# Mutations in a nanobody against a Sphingomonas nuclease

Target nuclease sequence: MKACAAIVAGLLASPVLAQDAAPKKLDPLAVQVVHNFGKCVAKRTPSAVEKVLGLDIRTAAYNEALRRVTTGHGYCLTSGALRAGGVLLAGALAEGALMADEGRGLAGKLAWHEGAAPIAARGELEAMGMCIVRKAPEATVALLKTEPTTEQETEALRSVTPFLGECTAKGTQVRINRPGLRAQIALAAYRITHTPASGS

Starting nanobody sequence: QVQLQESGGGLVQAGGSLRLSCAASGSTSGILEMGWYRQAPGKEREFVAAISRGGSTRYADSVKGRFTISRDNAKNTVYLQMNSLKPEDTAVYYCAVLTEDDYITMYWGQGTQVTVSS

Computed backbone of the complex, before any changes:
Amino acid sequence: MKACAAIVAGLLASPVLAQDAAPKKLDPLAVQVVHNFGKCVAKRTPSAVEKVLGLDIRTAAYNEALRRVTTGHGYCLTSGALRAGGVLLAGALAEGALMADEGRGLAGKLAWHEGAAPIAARGELEAMGMCIVRKAPEATVALLKTEPTTEQETEALRSVTPFLGECTAKGTQVRINRPGLRAQIALAAYRITHTPASGS
Amino acid sequence: QVQLQESGGGLVQAGGSLRLSCAASGSTSGILEMGWYRQAPGKEREFVAAISRGGSTRYADSVKGRFTISRDNAKNTVYLQMNSLKPEDTAVYYCAVLTEDDYITMYWGQGTQVTVSS
Repeated sequence: MKACAAIVAGLLASPVLAQDAAPKKLDPLAVQVVHNFGKCVAKRTPSAVEKVLGLDIRTAAYNEALRRVTTGHGYCLTSGALRAGGVLLAGALAEGALMADEGRGLAGKLAWHEGAAPIAARGELEAMGMCIVRKAPEATVALLKTEPTTEQETEALRSVTPFLGECTAKGTQVRINRPGLRAQIALAAYRITHTPASGS
Repeated sequence: QVQLQESGGGLVQAGGSLRLSCAASGSTSGILEMGWYRQAPGKEREFVAAISRGGSTRYADSVKGRFTISRDNAKNTVYLQMNSLKPEDTAVYYCAVLTEDDYITMYWGQGTQVTVSS
């Protein structure tokens, strides 16, 4: 029910949208470690990020590729093992890719414009993330420029949360922790910027 | 864990005023922000106004200067004073409450109809 930590790999339609490995409160150090890991992998091996995030997140192939990124890039860990769920890891990889050039021109690529290719969402959390990114591209970039678990992140998230109401289906109760929300936004932004335009 | 009770909607002539209320009950200690959204037939739900726990307010451009949001912290109640109403303001108005304990959660009221006749 409510208030219980519910862990679901991203695709369930329920009165509570749950995320993978979402205890009541994540350890700030674990959040920082996964963030730095994603940034490191994206800088050192950008093709590995593109390979993983190009796969359909609903498939076993995606899950296996994600696991292989962690085992193949141990040099990107600041401590023993990643203790974050798969969605936080994928979000960190997406952030690393998006921010490799410090987000240059990113808000313009995220903004809705006439003629933008439609992208079919692969679930309610992705639909929410894409809606937020399209409605608030500048706030999205500002969020991704912050270090996780800081007051700057908290302030940047407050510029995003007004759009939760517009981007959540009526009758669906959003239930997501801060690292999870950031990850969903990053993954949505990545999908928007890495989906080829149709008809070109 | 949070229940919302809305009141104050109705029919009003253009140029008139209405005051909406929304009382929150239940597990209210984690409330960060209370606010109002609206949805006209055939349109997307849109943000109207919100007030944070600390009293900071935000408004949609379409209502700035005409609508005022306020809060009674002792009653966990948010109010929307709507002045200079226009037919374009006709919509179902939903109270929304954003909470955070370990999770960010959005709660919605049932909605109250506001109809502005020309």

The site combines a helical surface around target Pro162–Glu166, the following loop leading to Arg178, and a loop near Pro23. The nanobody's framework covers the helix, while CDR3 runs along target Val174–Ile176. Numbering is sequential along each chain rather than by an antibody scheme. All structures and binding changes are computed, not measured.

## 1. Glu100→Asp and Asp102→Trp

The predicted effect of these CDR3 mutations on binding is a reduction relative to the starting design. Glu100 originally forms a salt bridge with target Arg178, and Asp102 rests against target Lys24. The variant cannot be placed reliably, so its contacts are unknown, and it is dropped.

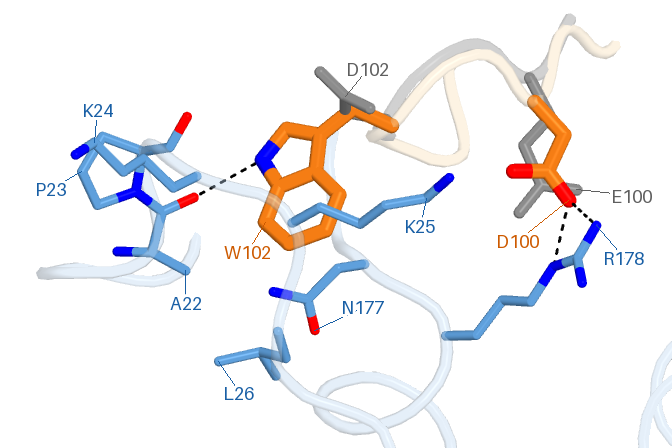
Asp102→Trp and Glu100→Asp near target Lys24 and Arg178, with old side chains gray, new ones orange and target residues blue. These views use one predicted model apiece and draw its polar contacts as dashes; the description keeps to bonds found in a majority of the models.

## 2. Glu100→Gln and Ile104→Thr

With these mutations in place, predicted binding is far weaker, and neither is kept. Gln removes the charge facing target Arg178. Thr puts a polar group where Ile104 touches that arginine while hydrogen-bonding, backbone to backbone, with target Ile176. Either change could be responsible, and no dependable structure emerges.

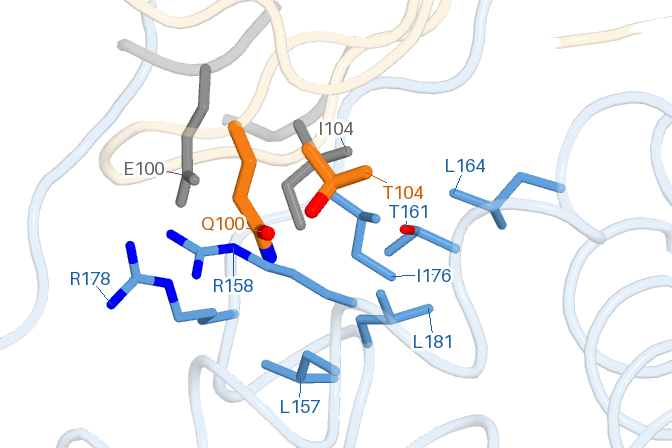
Ile104→Thr and Glu100→Gln near target Ile176 and Arg178.

## 3. Glu100→Asp and Tyr103→Phe

This pair leaves the modelled stability of the complex about unchanged and is not adopted. Asp100 preserves the Arg178 salt bridge. Phe103 loses the tyrosine's hydrogen bonds to the backbone of target Ala22 and Pro23 but contacts Pro23, Lys24 and Arg175–Asn177, while binder Asp102 gains a salt bridge with target Lys25. The tolerance of Asp100 here points toward Trp102 as the problem in round 1.

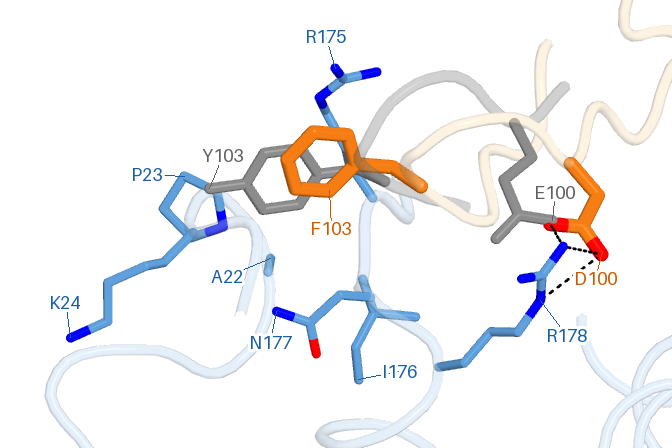
Tyr103→Phe and Glu100→Asp near target Pro23, Arg175 and Arg178.

## 4. Asp102→Glu

Following this mutation, the complex is predicted to be about equally stable, so Asp102 stays. The longer acid lies against target Lys25 instead of Lys24, apparently an even trade between neighbouring lysines.

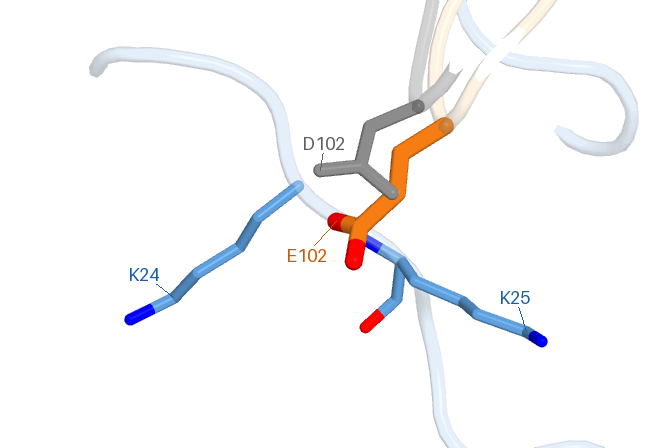
Asp102→Glu beside target Lys24 and Lys25.

## 5. Asp102→Tyr and Ile104→Val

This variant is predicted to bind less avidly than the starting design and is set aside. It places an aromatic ring where an acid met target Lys24 and shortens the side chain beside target Arg178. Its binding geometry is uncertain, though the result echoes the earlier aromatic at 102.

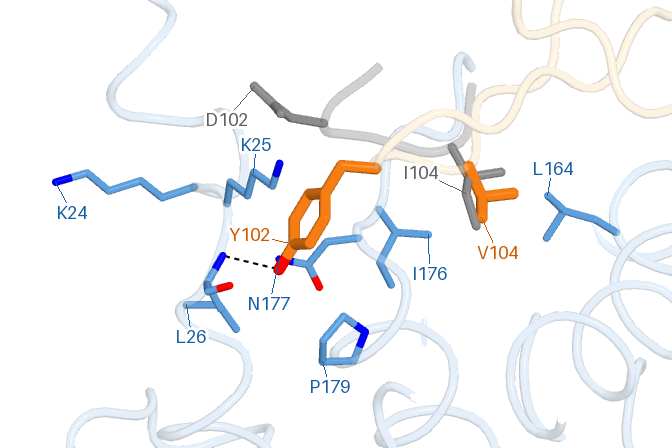
Ile104→Val and Asp102→Tyr near target Lys24, Lys25 and Ile176.

## 6. Asp102→Gln and Tyr103→Asp

Together, these mutations are predicted to be neutral for binding, and the starting design stands. Gln102 only grazes target Lys25 and Asn177. Asp103 gives up the tyrosine's hydrogen bonds but stays against target Arg175 and Ile176, forming a salt bridge with the arginine. That pairing, with new contact between binder Ile104 and Ile176, may offset the lost ring.

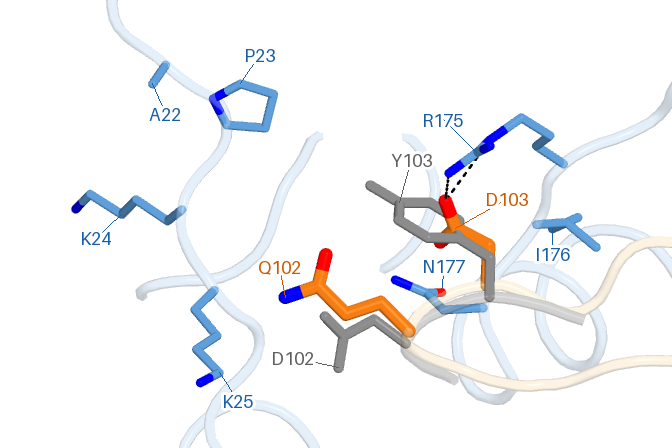
Tyr103→Asp and Asp102→Gln near target Lys25, Arg175 and Ile176.

## 7. Met106→Arg

The computed effect of this CDR3 mutation is a large reduction in binding, and it is rejected. Met106 sits against target Leu164, and its backbone hydrogen-bonds to Val174. The arginine variant yields no trustworthy complex, plausibly because a charge is poorly accommodated at this hydrophobic contact.

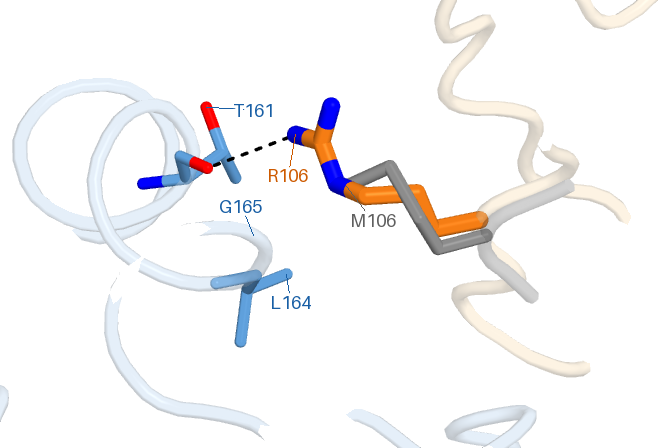
Met106→Arg beside target Thr161, Leu164 and Gly165.

## 8. Arg58→Phe and Glu100→Ile

With this pair in place, modelled binding is far weaker, and both are discarded. Arg58, in CDR2, originally touches target Pro162, while Ile100 cannot reproduce the salt bridge to target Arg178. The variant has no well-defined placement. Losing the acid is a possible cause, as in round 2, but Phe58 may contribute.

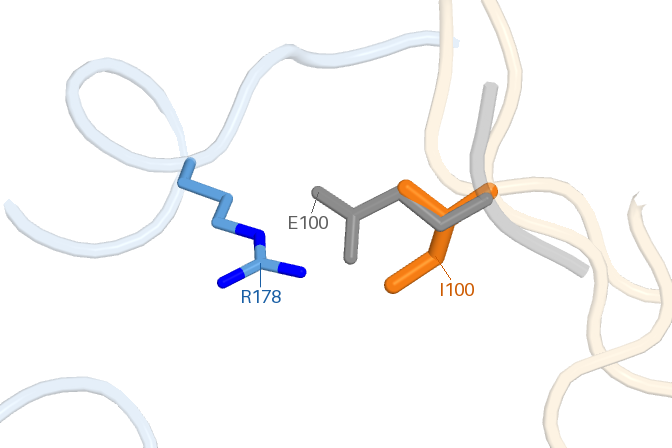
Glu100→Ile beside target Arg178.

## 9. Arg58→Thr

This mutation is predicted to stabilize the complex, and the variant becomes the working design. Thr58 makes no persistent target contact, whereas the arginine touched Pro162. Binder Glu100 and Met106 also lose packing against target Arg178 and Leu164, respectively. The contacts do not explain the gain, although removing a positive charge near target Arg158 might help.

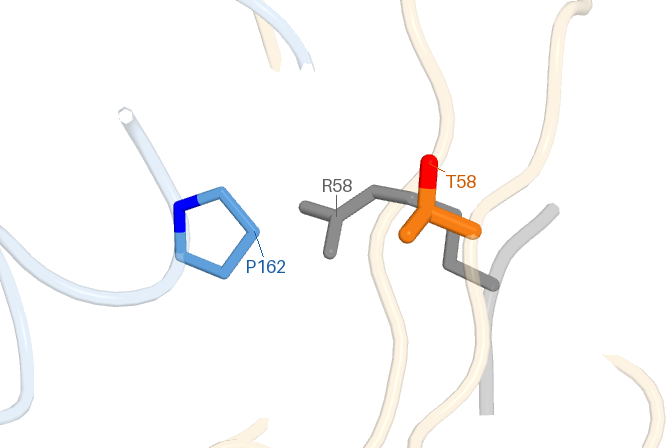
Arg58→Thr beside target Pro162.

## 10. Ile104→Leu and Thr105→Gln

Following these CDR3 mutations, the modelled complex is more stable, and both join Thr58 in the working design. Leu104 retains the backbone hydrogen bond to target Ile176, while its side-chain contact shifts from Ile176 and Arg178 to Leu181. Gln105, like the threonine, only brushes target Gln173 and Val174. Binder Glu100 regains packing against Arg178, and Met106 loses contact with target Gly165. Leucine may fit the hydrophobic surface better, but neither mutation is tested alone.

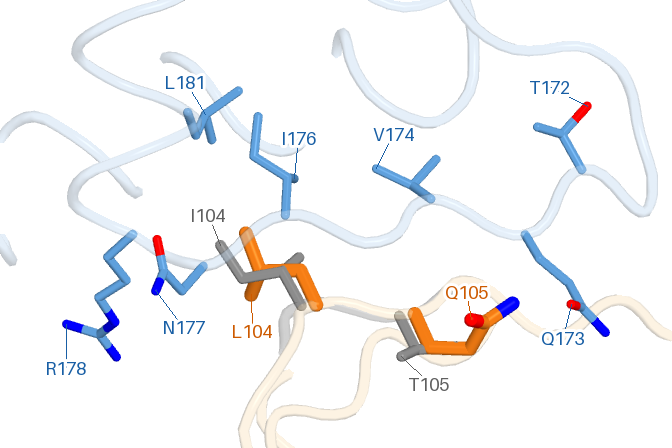
Ile104→Leu and Thr105→Gln near target Gln173, Ile176 and Leu181.

## 11. Glu33→Ile and Tyr103→Gln

This variant is predicted to bind less avidly than the working design and is not retained. In CDR1, Glu33's hydrogen bond to target Thr161 becomes a nonpolar contact. Gln103 touches only Arg175, whereas the tyrosine also covers target Pro23 and Ile176. Unlike Asp103, it offers no compensating charge, so both mutations may carry a cost.

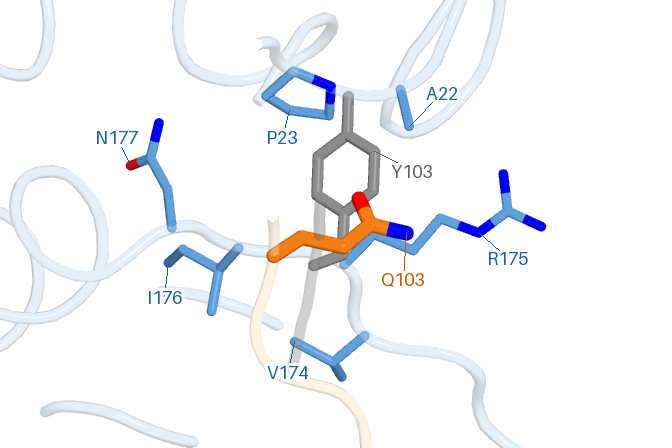
Tyr103→Gln near target Pro23, Arg175 and Ile176.

## 12. Tyr103→Ser and Leu104→Asn

Applied to the working design, these mutations are predicted to be severely detrimental, and they go no further. Small polar groups replace the ring lying on target Pro23, Arg175 and Ile176 and the leucine touching Leu181. The variant cannot be positioned with confidence, but lost hydrophobic contact is a reasonable explanation.

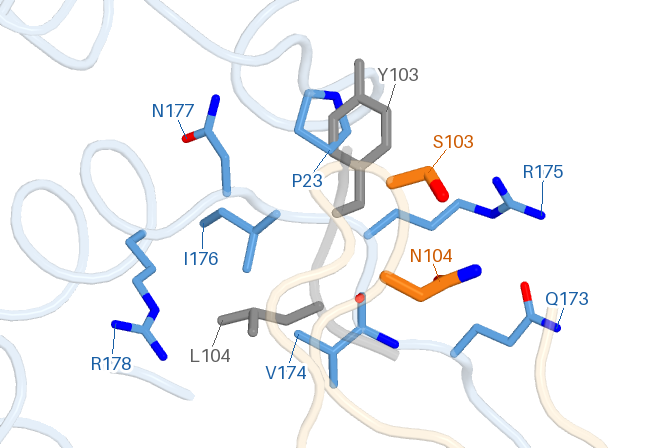
Tyr103→Ser and Leu104→Asn near target Pro23, Arg175 and Ile176.

## 13. Glu33→Ile and Ser52→Gly

The predicted effect of this pair is a reduction in binding, so the working design is unchanged. Ile33 lies against target Arg158 instead of hydrogen-bonding to Thr161, and Gly52, in CDR2, loses the serine's slight contact with Arg158. Both Ile33 variants fare worse, suggesting that this polar patch suits glutamate better.

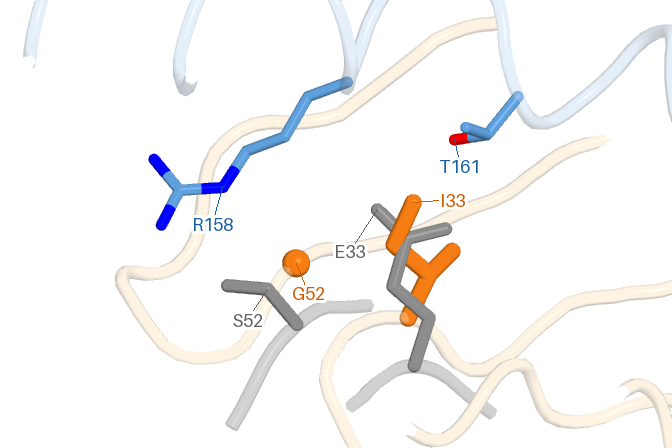
Glu33→Ile and Ser52→Gly near target Arg158 and Thr161.

## 14. Ser52→Asn and Thr58→Leu

With these CDR2 mutations in place, predicted binding is stronger, and both enter the working design. Ser52 and Thr58 only skim target Arg158 and Pro162, respectively, whereas Asn52 and Leu58 both press against Arg158. Binder Glu33 now packs against that arginine and forms a salt bridge with it, and Ser56 adds a backbone hydrogen bond. Enclosing the arginine beside a countercharge probably underlies the joint gain.

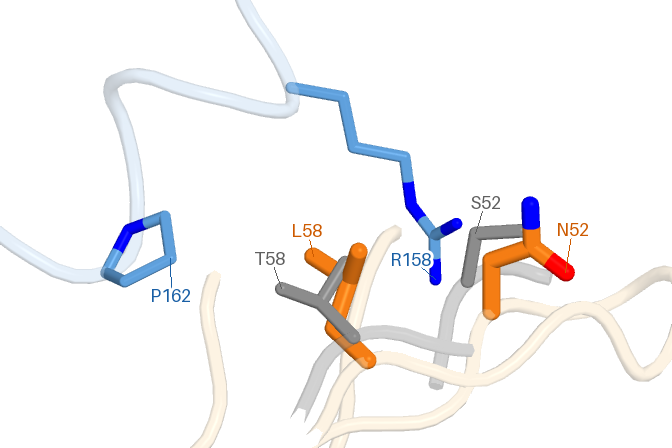
Thr58→Leu and Ser52→Asn near target Arg158 and Pro162.

## 15. Tyr103→His and Leu104→Tyr

This pair strongly destabilizes the modelled complex and is rejected. His103 hydrogen-bonds to target Arg175 and still touches Ile176, but loses Pro23. Tyr104 keeps the backbone bond to Ile176 and spreads across target Thr161, Leu164, Ile176, Arg178 and Leu181. Meanwhile, binder Glu33 and Leu58 lose their packing against Arg158, and Ser56 loses a hydrogen bond to it. The bulky ring may gain local contact by disturbing this neighbouring patch.

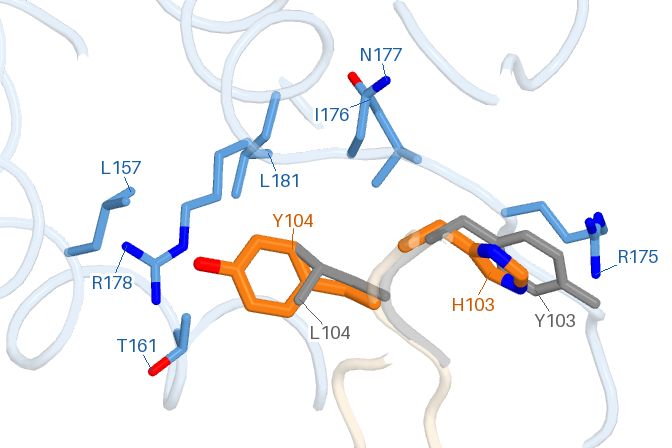
Leu104→Tyr and Tyr103→His near target Thr161, Arg175, Ile176 and Leu181.

## The resulting design

The best design is that of round 14, carrying Ser52→Asn, Arg58→Leu (by way of Thr), Ile104→Leu and Thr105→Gln. Its interface is modelled with confidence, and it is predicted to bind far better than the starting nanobody.

Final sequence: QVQLQESGGGLVQAGGSLRLSCAASGSTSGILEMGWYRQAPGKEREFVAAINRGGSTLYADSVKGRFTISRDNAKNTVYLQMNSLKPEDTAVYYCAVLTEDDYLQMYWGQGTQVTVSS

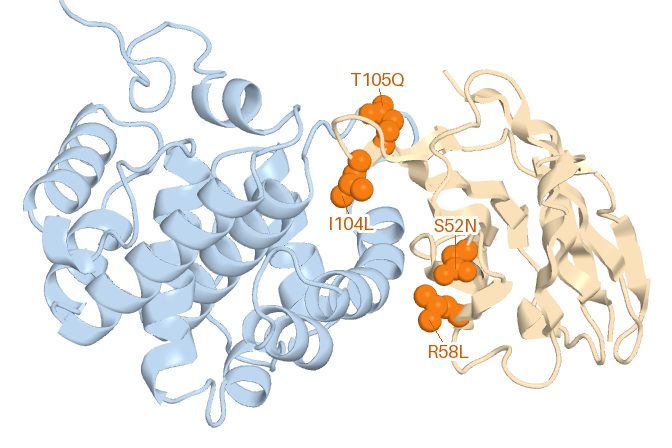
The final complex, with the target pale blue, the binder pale orange and side chains that differ from the start as orange spheres.

## What the predictions favor

The predictions favor an acid at each of two target arginines: binder Glu33 for Arg158, and Glu or Asp at 100 for Arg178. Uncharged Asn52 and Leu58, together with Ser56, complete the setting around Arg158.

In CDR3, they favor Tyr or Phe at 103 against target Arg175 and Ile176, with Asp a tolerated alternative. Position 104 appears to need a medium-sized aliphatic residue such as Leu, whose backbone pairs with Ile176, and 106 a hydrophobic one such as Met against Leu164. Gln105 hydrogen-bonds to target Gln173 in the final model, while 102 accepts Asp, Glu or Gln. Framework Tyr37, Arg45, Phe47, Tyr94 and Trp108 cover the target from Pro162 to Lys170, though their importance is untested.

The clearest features to avoid are arginine at 106 and at 58, the only positions where a single mutation changes the outcome. Evidence from paired mutations also argues against losing the acid at 33 or 100, aromatics at 102, neutral polar replacements at 103, and small, polar or bulky aromatic side chains at 104.